# Nanobody variants against a flagellar chaperone from Eubacteriales

The target was a flagellar biosynthesis/type III secretory pathway chaperone, or possibly one domain of it: MNPELKLVIFEEKKLLQDLLELLEKQYEAVVNKELMTLEKLTETIENAGKNLAAIEIKRRSLVKEEKFSEIIASSEDDHVKEVYEEIKSLLHNLELQKNTNDTIIKQNLFFTNKMINVIKPSKSAGTYNSYGKTR

The starting binder was this nanobody (VHH): QGQLVESGGGLVQPGGSLRLSCADAGSSFSNFAMGWYRQAPGKERELVARISSDGSTKYADFVKGRFTISRDNAKSTLYLQMNSLKPEDTAMYYCAKSLTLLDLVIVLYWGQGTRVTVSA

Here is the predicted structure of the unmutated complex.
């Protein structure tokens, strides 16, 4: 196996572990309504996403996506095969955590909007500009 | 808010055309896979089309040949040209900014959506 491709696989695992940890922190921050933490996490998660996107570009320069699983399966290096299976598990967990976070974020926005509507009656009363963007 | 803002939806007659746009106010647009998803009333959100950072495209079977996804990295904008529209294309259309890793796609950011209605 190409040594550069091995390095890419190991770096991708590390970056995926980092992103999963960030998403778990995001979940907790949403549940606990920690707005300053959420703002900081947004930037940190975006940077983690950029690093993963960059490693994806590098991997595609080394091997076409359709052939990657075949190259791993044909490798004689059992450690590479183990890391590849760990990457697939991390991706599954990332997908689950991301979907969970999206749901809970949406629920918190819905709750906030409900409280605003209780305090300030419906839009059919024509109340709109009293909010202002910064209020 | 969302860093992704969709536009171009509307009401159109069957056989008509629409061009959806999605502006990305975030960073590193060119590094991400971008996609369009749709959700019709009472249905699950489903992929319509995806375009990778290298320009490779994938289309759902139901829209292949009628829709064209494209991206302009200089303007950080994603497009969907929709032709030969059918009533079953009526849905909310969402822009998605994604990681494409080892045959898996994880959507990191969703837009708020633009409504497309196809009716006589």
């Amino acid at each position: 196996m190409n040594p550069e491709l091995k390095l890419v696989i190991f770096e991708e695992k590390k970056l995926l572990q980092d992103l999963l940890e960030l998403l778990e922190k995001q979940y907790e921050a949403v549940v606990n309504k920690e707005l300053m933490t959420l703002e900081k996490l947004t930037e940190t998660i975006e940077n983690a996403g950029k690093n993963l996107a960059a490693i994806e570009i590098k991997r595609r320069s080394l091997v076409k996506e359709e052939k990657f699983s075949e190259i791993i399966a044909s490798s004689e290096d059992d450690h590479v095969k183990e890391v590849y299976e760990e990457i697939k598990s991390l991706l599954h967990n990332l997908e689950l955590q991301k979907n969970t976070n999206d749901t809970i974020i949406k629920q918190n926005l819905f709750f906030t909007n409900k409280m605003i509507n209780v305090i300030k009656p419906s839009k059919s009363a024509g109340t709109y500009n009293s909010y202002g963007k910064t209020r | 808010q969302g860093q992704l803002v969709e536009s171009g939806g509307g009401l159109v007659q069957p056989g008509g055309s629409l061009r959806l746009s999605c502006a990305d106010a975030g960073s590193s647009f060119s590094n991400f896979a971008m996609g369009w998803y749709r959700q019709a009333p009472g249905k699950e959100r489903e992929l319509v089309a995806r375009i990778s950072s290298d320009g490779s495209t994938k289309y759902a079977d139901f829209v292949k040949g009628r829709f064209t996804i494209s991206r302009d990295n200089a303007k950080s904008t994603l497009y969907l040209q929709m032709n030969s529209l059918k009533p079953e294309d009526t849905a909310m259309y969402y822009c998605a900014k994604s990681l494409t890793l080892l045959d898996l796609v994880i959507v990191l950011y969703w837009g708020q959506g633009t409504r497309v209605t196809v009716s006589a």

The site was a largely helical surface, met by the binder's CDR1 and CDR3 loops. In CDR1, Ser28, Asn31 and Phe32 lay along target Gly49, Lys50 and Ile57. In CDR3, Leu99, Leu101, Leu102, Leu104 and Ile106 covered a hydrophobic patch that included target Leu52, Phe68, Leu91 and Leu94, with Glu56, Glu65 and Lys98 as charged neighbours.

Nothing was measured in the lab, so all structures and outcomes here are computed predictions. Residues are numbered sequentially along each chain, not by an antibody scheme.

## 1. Asn31Trp and Leu102Lys

The candidate carrying Asn31Trp and Leu102Lys scored far below the starting design, which remained the baseline. Binder Asn31 had rested on target Ile57, and Leu102 had sat among target Phe68, Tyr84, Ile87 and Leu91. The candidate could not be placed reliably on the target. A bulky indole in CDR1 or a positive charge in that nonpolar cluster may have been responsible, but the two were not separated.

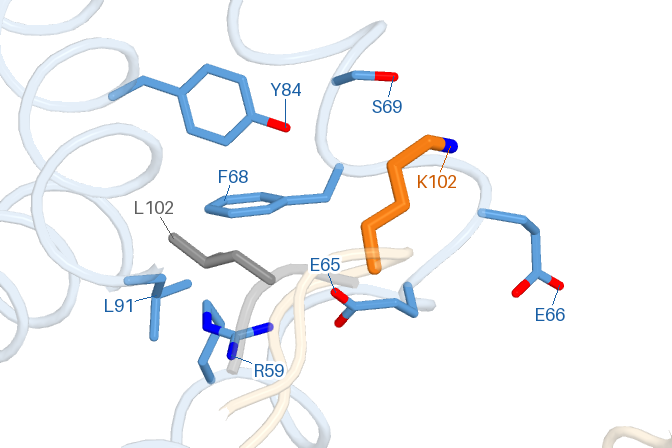
Leu102Lys is shown with the old side chain in gray, the new one in orange and target residues, including Phe68, Tyr84 and Leu91, in blue. Only one of the repeated predictions is pictured each time, with dashes for its possible hydrogen bonds; the text goes by what most predictions agree on, which may be fewer bonds.

## 2. Ser28Glu and Phe32Arg

Together, Ser28Glu and Phe32Arg were predicted to weaken binding greatly. Both original residues had touched target Lys50, and Phe32 had also covered target Gly49. No dependable binding geometry emerged. Glycine leaves a flat spot on a helix that suits a nonpolar side chain, so arginine there, beside a lysine, was a plausible liability, although the glutamate may have contributed.

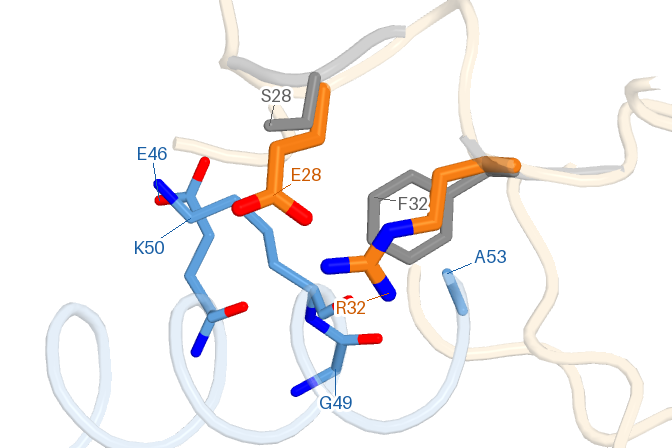
Phe32Arg and Ser28Glu are laid onto the baseline's pose near target Glu46, Gly49, Lys50 and Ala53.

## 3. Phe32Leu and Leu104Asp

Phe32Leu with Leu104Asp was predicted to be harmless, and the baseline stood. The smaller Leu32 only grazed target Gly49 and Ala53, while Asp104 gave up most of the packing against target Leu91. The binder shifted, losing contacts with target Ile57 and Tyr84, but its Lys97 formed a salt bridge with target Glu46 and its Leu102 made a backbone hydrogen bond to target Glu56. These polar gains may have offset the lost packing.

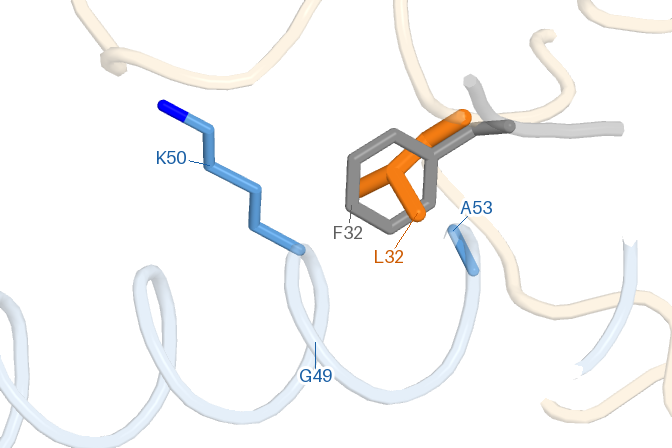
Phe32Leu is shown beside target Gly49, Lys50 and Ala53.

## 4. Tyr109His

Tyr109His scored about level with the baseline and was not kept. This CDR3 tyrosine had only skimmed target Ile45 and Glu46, whereas histidine formed a hydrogen bond to Glu46. Binder Lys97 also paired with that glutamate, while binder Asn31 left target Ile57. The new bonds brought no evident gain, perhaps because water competes well for such polar groups.

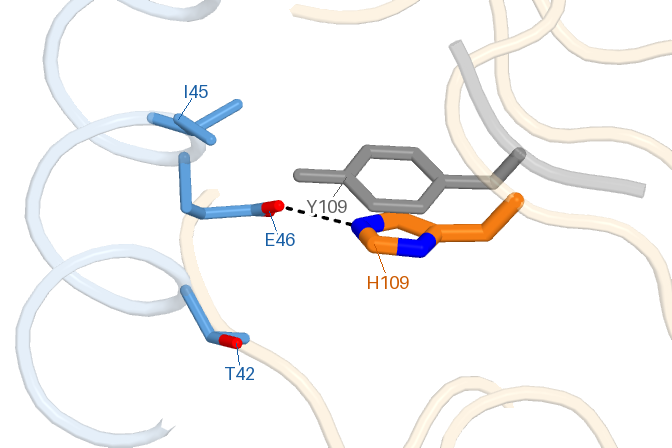
Tyr109His is shown with target Thr42, Ile45 and Glu46.

## 5. Leu99Trp

Leu99Trp was expected to hurt. In CDR3, leucine had fitted against target Gly49, Leu52 and Ala53. Tryptophan kept Leu52, hydrogen-bonded to its backbone, and reached target Leu16, Glu56 and Leu91. The binder moved, and its Thr100 gained a hydrogen bond to target Arg60. These contacts do not explain the decline, though the large ring may have displaced the loop from a better fit.

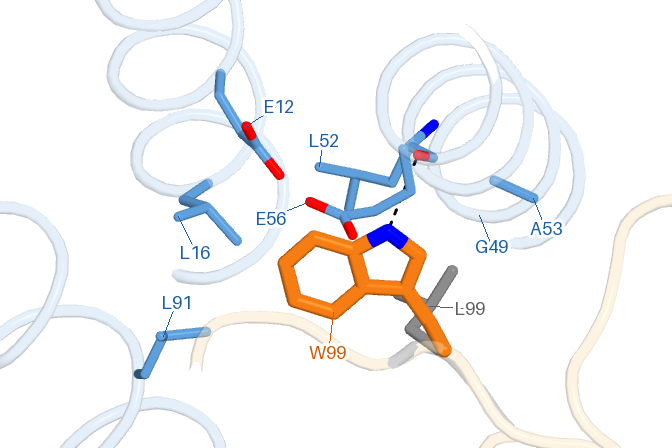
Leu99Trp is shown among target Leu16, Gly49, Leu52, Ala53, Glu56 and Leu91.

## 6. Phe32Met and Leu101Ile

The candidate with Phe32Met and Leu101Ile was expected to be a stronger binder, and it became the baseline. Met32 kept target Gly49 but let go of Lys50. Binder Leu101 had lain against target Glu56 and Leu91, whereas Ile101 lay against Leu52 and Leu91, a more uniformly hydrophobic setting.

As the pose adjusted, target Glu46 gained a hydrogen bond from binder Ser28 and a salt bridge from binder Lys97, while binder Asn31 lost target Ile57. Better nonpolar matching in CDR3 is one reasonable explanation, but neither mutation was tried alone.

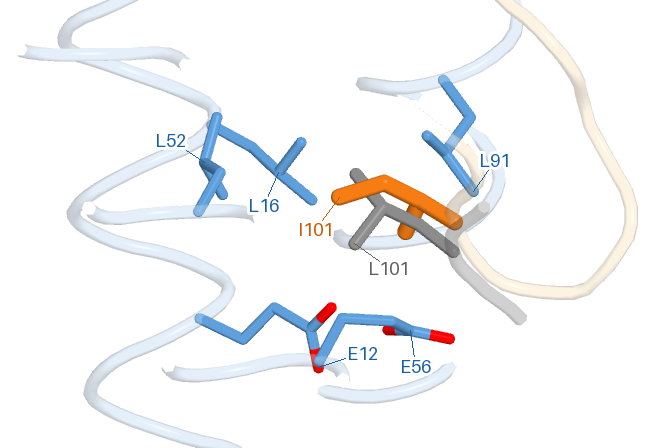
Leu101Ile is shown near target Leu52, Glu56 and Leu91.

## 7. Ser28Lys and Leu102Ile

Combining Ser28Lys with Leu102Ile was expected neither to help nor to hurt, so the baseline was retained. Binder Ser28 had hydrogen-bonded to target Glu46 and touched Lys50, but lysine found no lasting partner, and binder Ser27 lost its backbone bond to Glu46. Ile102 preserved leucine's packing against target Phe68 and Leu91 and its backbone bond to Glu56. The CDR1 hydrogen bonds therefore seemed dispensable in this pairing.

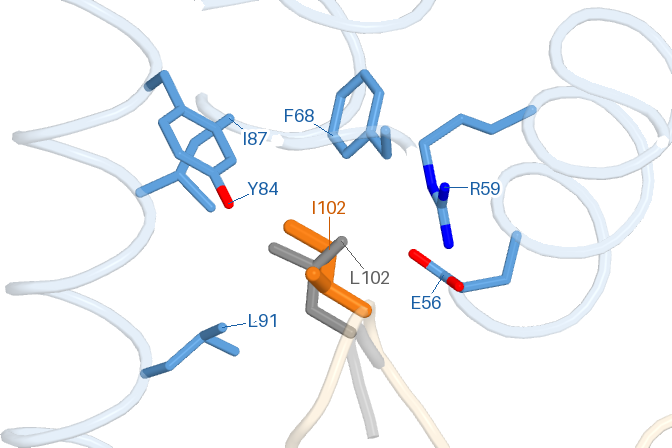
Leu102Ile is shown with target Glu56, Phe68 and Leu91.

## 8. Asp103Leu and Val107Ala

Asp103Leu and Val107Ala, both in CDR3, left predicted binding about the same and were not carried forward. Asp103 had made only glancing contact with target Arg60, and leucine settled against target Glu65, a charged partner with little to offer it. Ala107 kept valine's hydrogen bond to target Lys98, which ran through the backbone and so presumably needed no particular side chain.

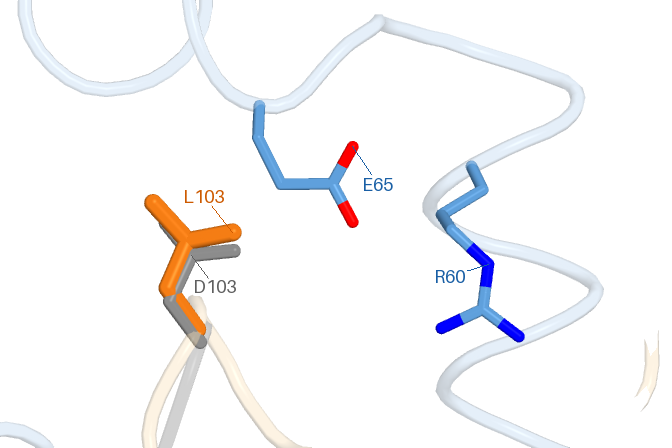
Asp103Leu is shown near target Arg60 and Glu65.

## 9. Met32Ile

On its own, Met32Ile was predicted to be harmful. Methionine had covered target Gly49, while isoleucine held no stable contact with the target. In the shifted pose, binder Ile101 reached target Glu12, but binder Ser27 lost its backbone bond to target Glu46. A shorter side chain that branches near the backbone may be less able to extend across to the helix.

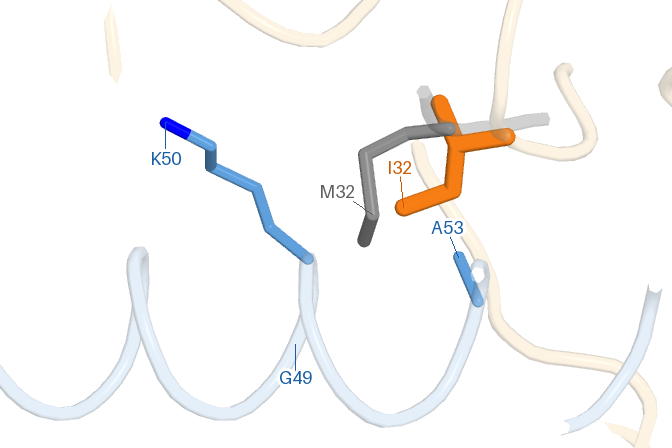
Met32Ile is shown opposite target Gly49, Lys50 and Ala53.

## 10. Gly26Asn

Gly26Asn was predicted to be harmless, with no gain to displace the baseline. Glycine in CDR1 had scarcely reached target Glu46, and the added side chain leaned against it. Meanwhile binder Ser27 lost its backbone bond to the same glutamate, so one peripheral contact appeared to replace another.

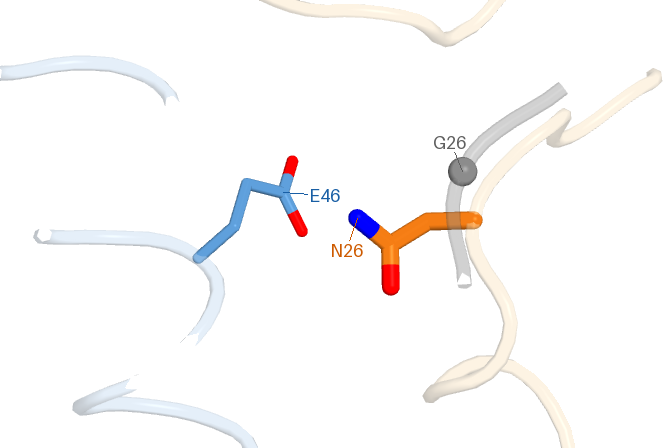
Gly26Asn is shown next to target Glu46.

## 11. Ser28Gln and Leu108Gln

With Ser28Gln and Leu108Gln, the nanobody was expected to be a much weaker binder. Its Ser28 had hydrogen-bonded to target Glu46, and its Leu108 had lightly brushed target Gly49 and Lys98. The modelled complex was too uncertain to yield new contacts. Since candidate 7 had tolerated a long side chain at position 28, suspicion fell more on Gln108, which might have disturbed the CDR3 loop, but this was not isolated.

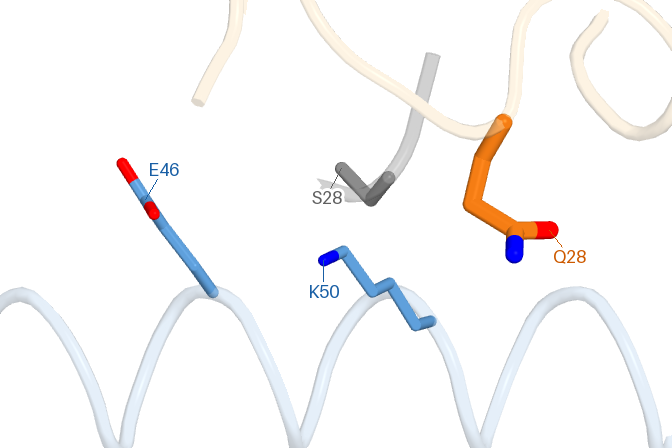
Ser28Gln is shown beside target Glu46 and Lys50.

## 12. Ile101Gly

Ile101Gly scored far below the baseline. Isoleucine had spanned target Leu52 and Leu91, whereas glycine was left with a faint touch on Leu91. Binder Leu102 picked up target Lys88 as the pose moved, but binder Leu99 lost target Ala53, and both the Ser28 hydrogen bond and the Lys97 salt bridge to target Glu46 disappeared. The side chain at 101 probably served as a hydrophobic anchor that also held more distant contacts in place.

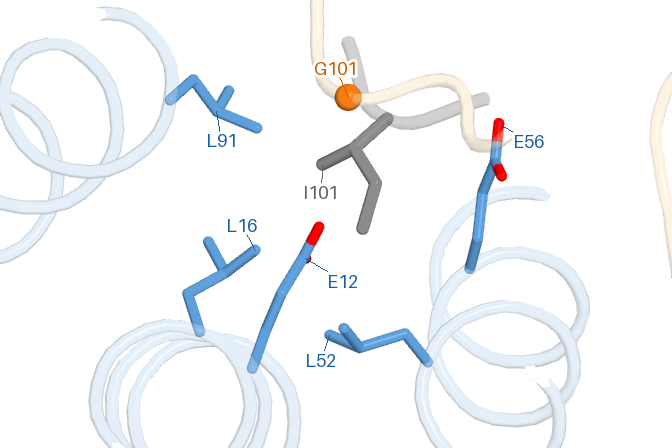
Ile101Gly is shown among target Glu12, Leu52, Glu56 and Leu91.

## 13. Leu99Tyr and Leu108Gln

Pairing Leu99Tyr with Leu108Gln was predicted to be very harmful. Binder Leu99 had nestled against target Gly49, Leu52 and Ala53, with Leu108 at the fringe of the interface, and no trustworthy placement was found for their replacements. Tyrosine may have been too bulky, as suggested for tryptophan. However, Gln108 had now appeared in two steep declines, so either mutation could have been responsible.

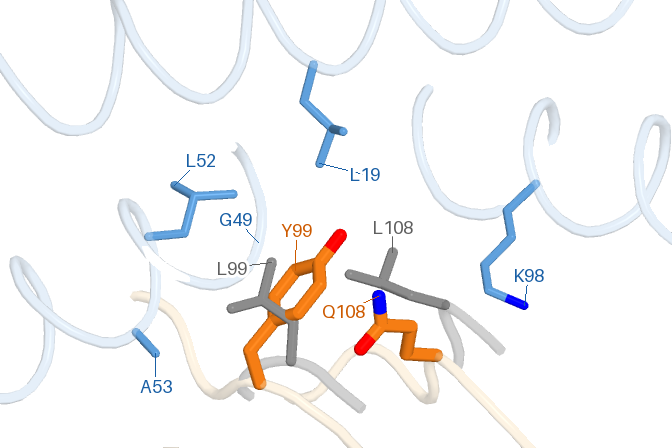
Leu99Tyr and Leu108Gln are shown with target Gly49, Leu52, Ala53 and Lys98.

## 14. Ile101Gly and Leu102Asp

Ile101Gly plus Leu102Asp was expected to hurt severely. The two original CDR3 side chains had together covered target Leu52, Phe68 and Leu91, and without them the binder had no well-defined position. Because Ile101Gly alone had already caused a large drop, this candidate said little about the aspartate.

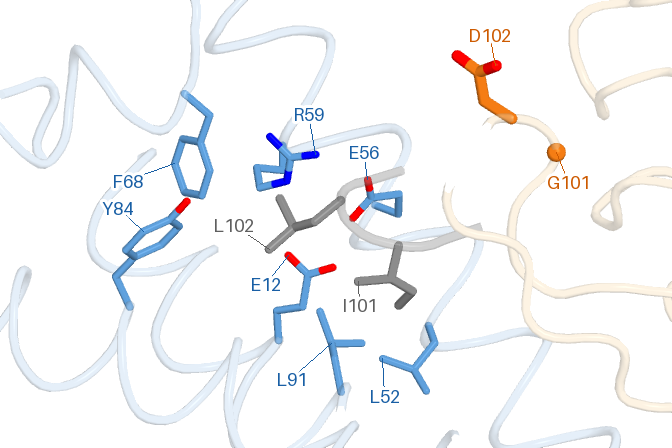
Leu102Asp and Ile101Gly are laid onto the baseline's pose near target Leu52, Glu56, Phe68 and Leu91.

## 15. Leu102Thr

The single mutation Leu102Thr was predicted to weaken binding sharply. Leucine had packed against target Phe68 and Leu91 and made a backbone bond to Glu56. With threonine, no reliable complex was obtained, leaving the cause uncertain. This short, branched, polar residue may have surrendered leucine's packing without supplying anything in its place.

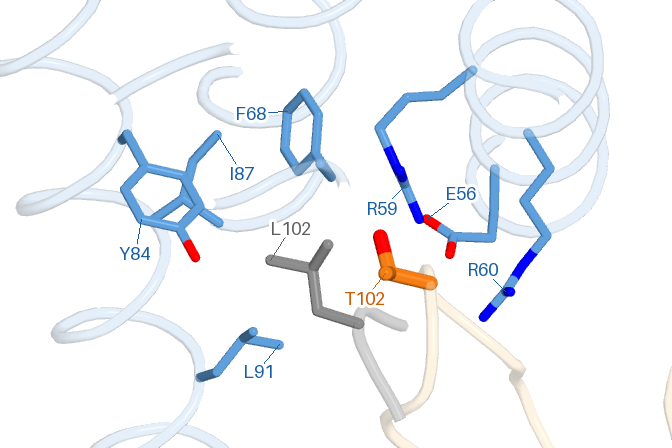
Leu102Thr is laid onto the baseline's pose beside target Glu56, Phe68, Tyr84 and Leu91.

## 16. Ser28Asn and Leu102Val

The Ser28Asn and Leu102Val candidate scored below the baseline. Asn28 still touched target Lys50, but neither it nor binder Ser27 kept a hydrogen bond to target Glu46. Val102 retained target Phe68 and the backbone bond to Glu56, while exchanging Leu91 for Tyr84. Candidate 7 had lost the same CDR1 bonds without a net penalty, which hinted, without proof, that valine fitted this pose less well.

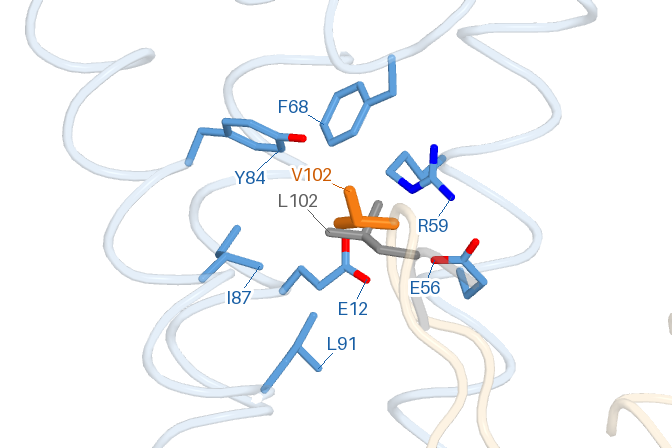
Leu102Val is shown with target Glu56, Phe68, Tyr84 and Leu91.

## 17. Met32Phe and Leu102Gly

Met32Phe and Leu102Gly were jointly predicted to be helpful, and both entered the baseline. The restored Phe32 covered target Ala53 as well as Gly49. Gly102 gave up leucine's contacts with target Glu56, Phe68 and Leu91 and formed a backbone hydrogen bond to target Glu65.

The interface rearranged. Binder Asn31 returned to target Ile57, Asp54 in CDR2 formed a salt bridge with target Arg60, and binder Thr100 gained a backbone bond to target Glu56. Binder Ser27 and Ser28 lost bonds to target Glu46, and Ser28 also left target Lys50. Glycine's flexibility may have let CDR3 settle differently, although its share of the gain cannot be separated from phenylalanine's.

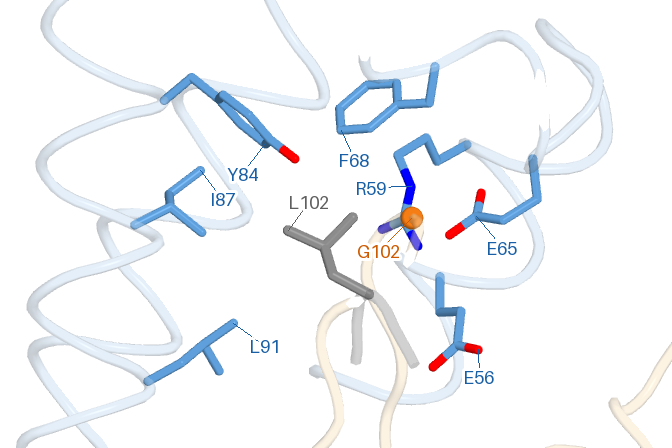
Leu102Gly is shown near target Glu56, Glu65, Phe68 and Leu91.

## 18. Gly102Asp

Gly102Asp was predicted to strengthen binding and was kept. In place of glycine's backbone bond to target Glu65, aspartate packed against target Lys67 and Phe68, and hydrogen-bonded to the backbone of Phe68 and Ser69 and to the Ser69 side chain. Binder Ile106 gained contact with target Glu95, while binder Thr100 lost a hydrogen bond to target Arg60.

The target passes from a loop into a helix here, and the free backbone NH groups at such a junction are likely to suit a carboxylate. The same aspartate had been part of the much poorer candidate 14, but there it was accompanied by Gly101 and Met32.

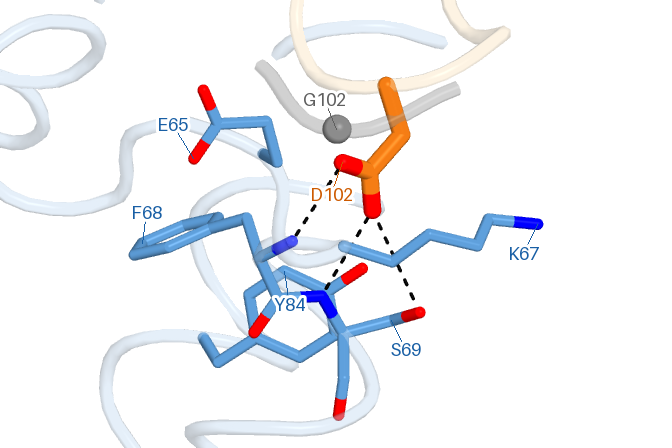
Gly102Asp is shown beside target Glu65, Lys67, Phe68 and Ser69.

## The best design and what the predictions favor

Candidate 18 was the best overall: QGQLVESGGGLVQPGGSLRLSCADAGSSFSNFAMGWYRQAPGKERELVARISSDGSTKYADFVKGRFTISRDNAKSTLYLQMNSLKPEDTAMYYCAKSLTIDDLVIVLYWGQGTRVTVSA

It scored far above the starting design and had a confidently predicted interface. With Phe32 restored, its only net mutations were Leu101Ile and Leu102Asp.

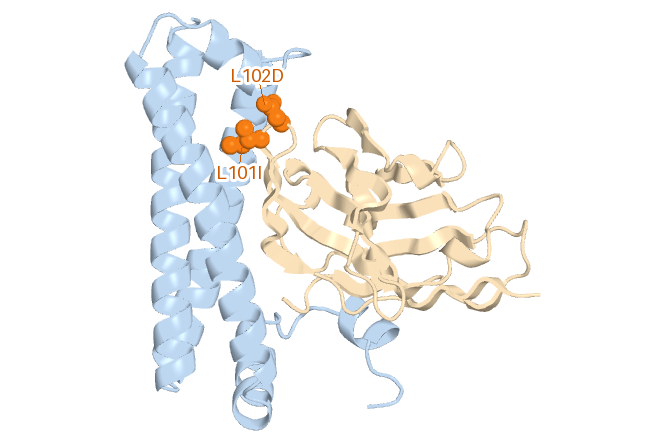
The whole final complex is shown with the target in pale blue, the binder in pale orange and the side chains changed by Leu101Ile and Leu102Asp as orange spheres.

Against this target, the predictions favor a hydrophobic CDR3 core: a medium-sized aliphatic residue at 99 against target Leu52 and Ala53, isoleucine at 101 against target Phe68 and Leu91, and Ile106 beside target Leu91 and Leu94. In CDR1, they favor a nonpolar side chain at 32 that can reach target Gly49, such as phenylalanine.

Around that core, they favor matched polar groups, above all aspartate at 102 facing target Phe68 and Ser69, with Ile101 in place. The final model also paired binder Asp54 with target Arg60, Asp103 with target Lys67, and Thr100 with target Glu56. Binder positions 26, 103, 104, 107 and 109 tolerated the replacements tried in earlier poses.

The predictions argue against removing the side chain at 101, and against tryptophan at 99, isoleucine at 32 and threonine at 102. Tyrosine at 99, arginine at 32, lysine or valine at 102 and glutamine at 108 are also suspect, though each was seen only alongside another mutation.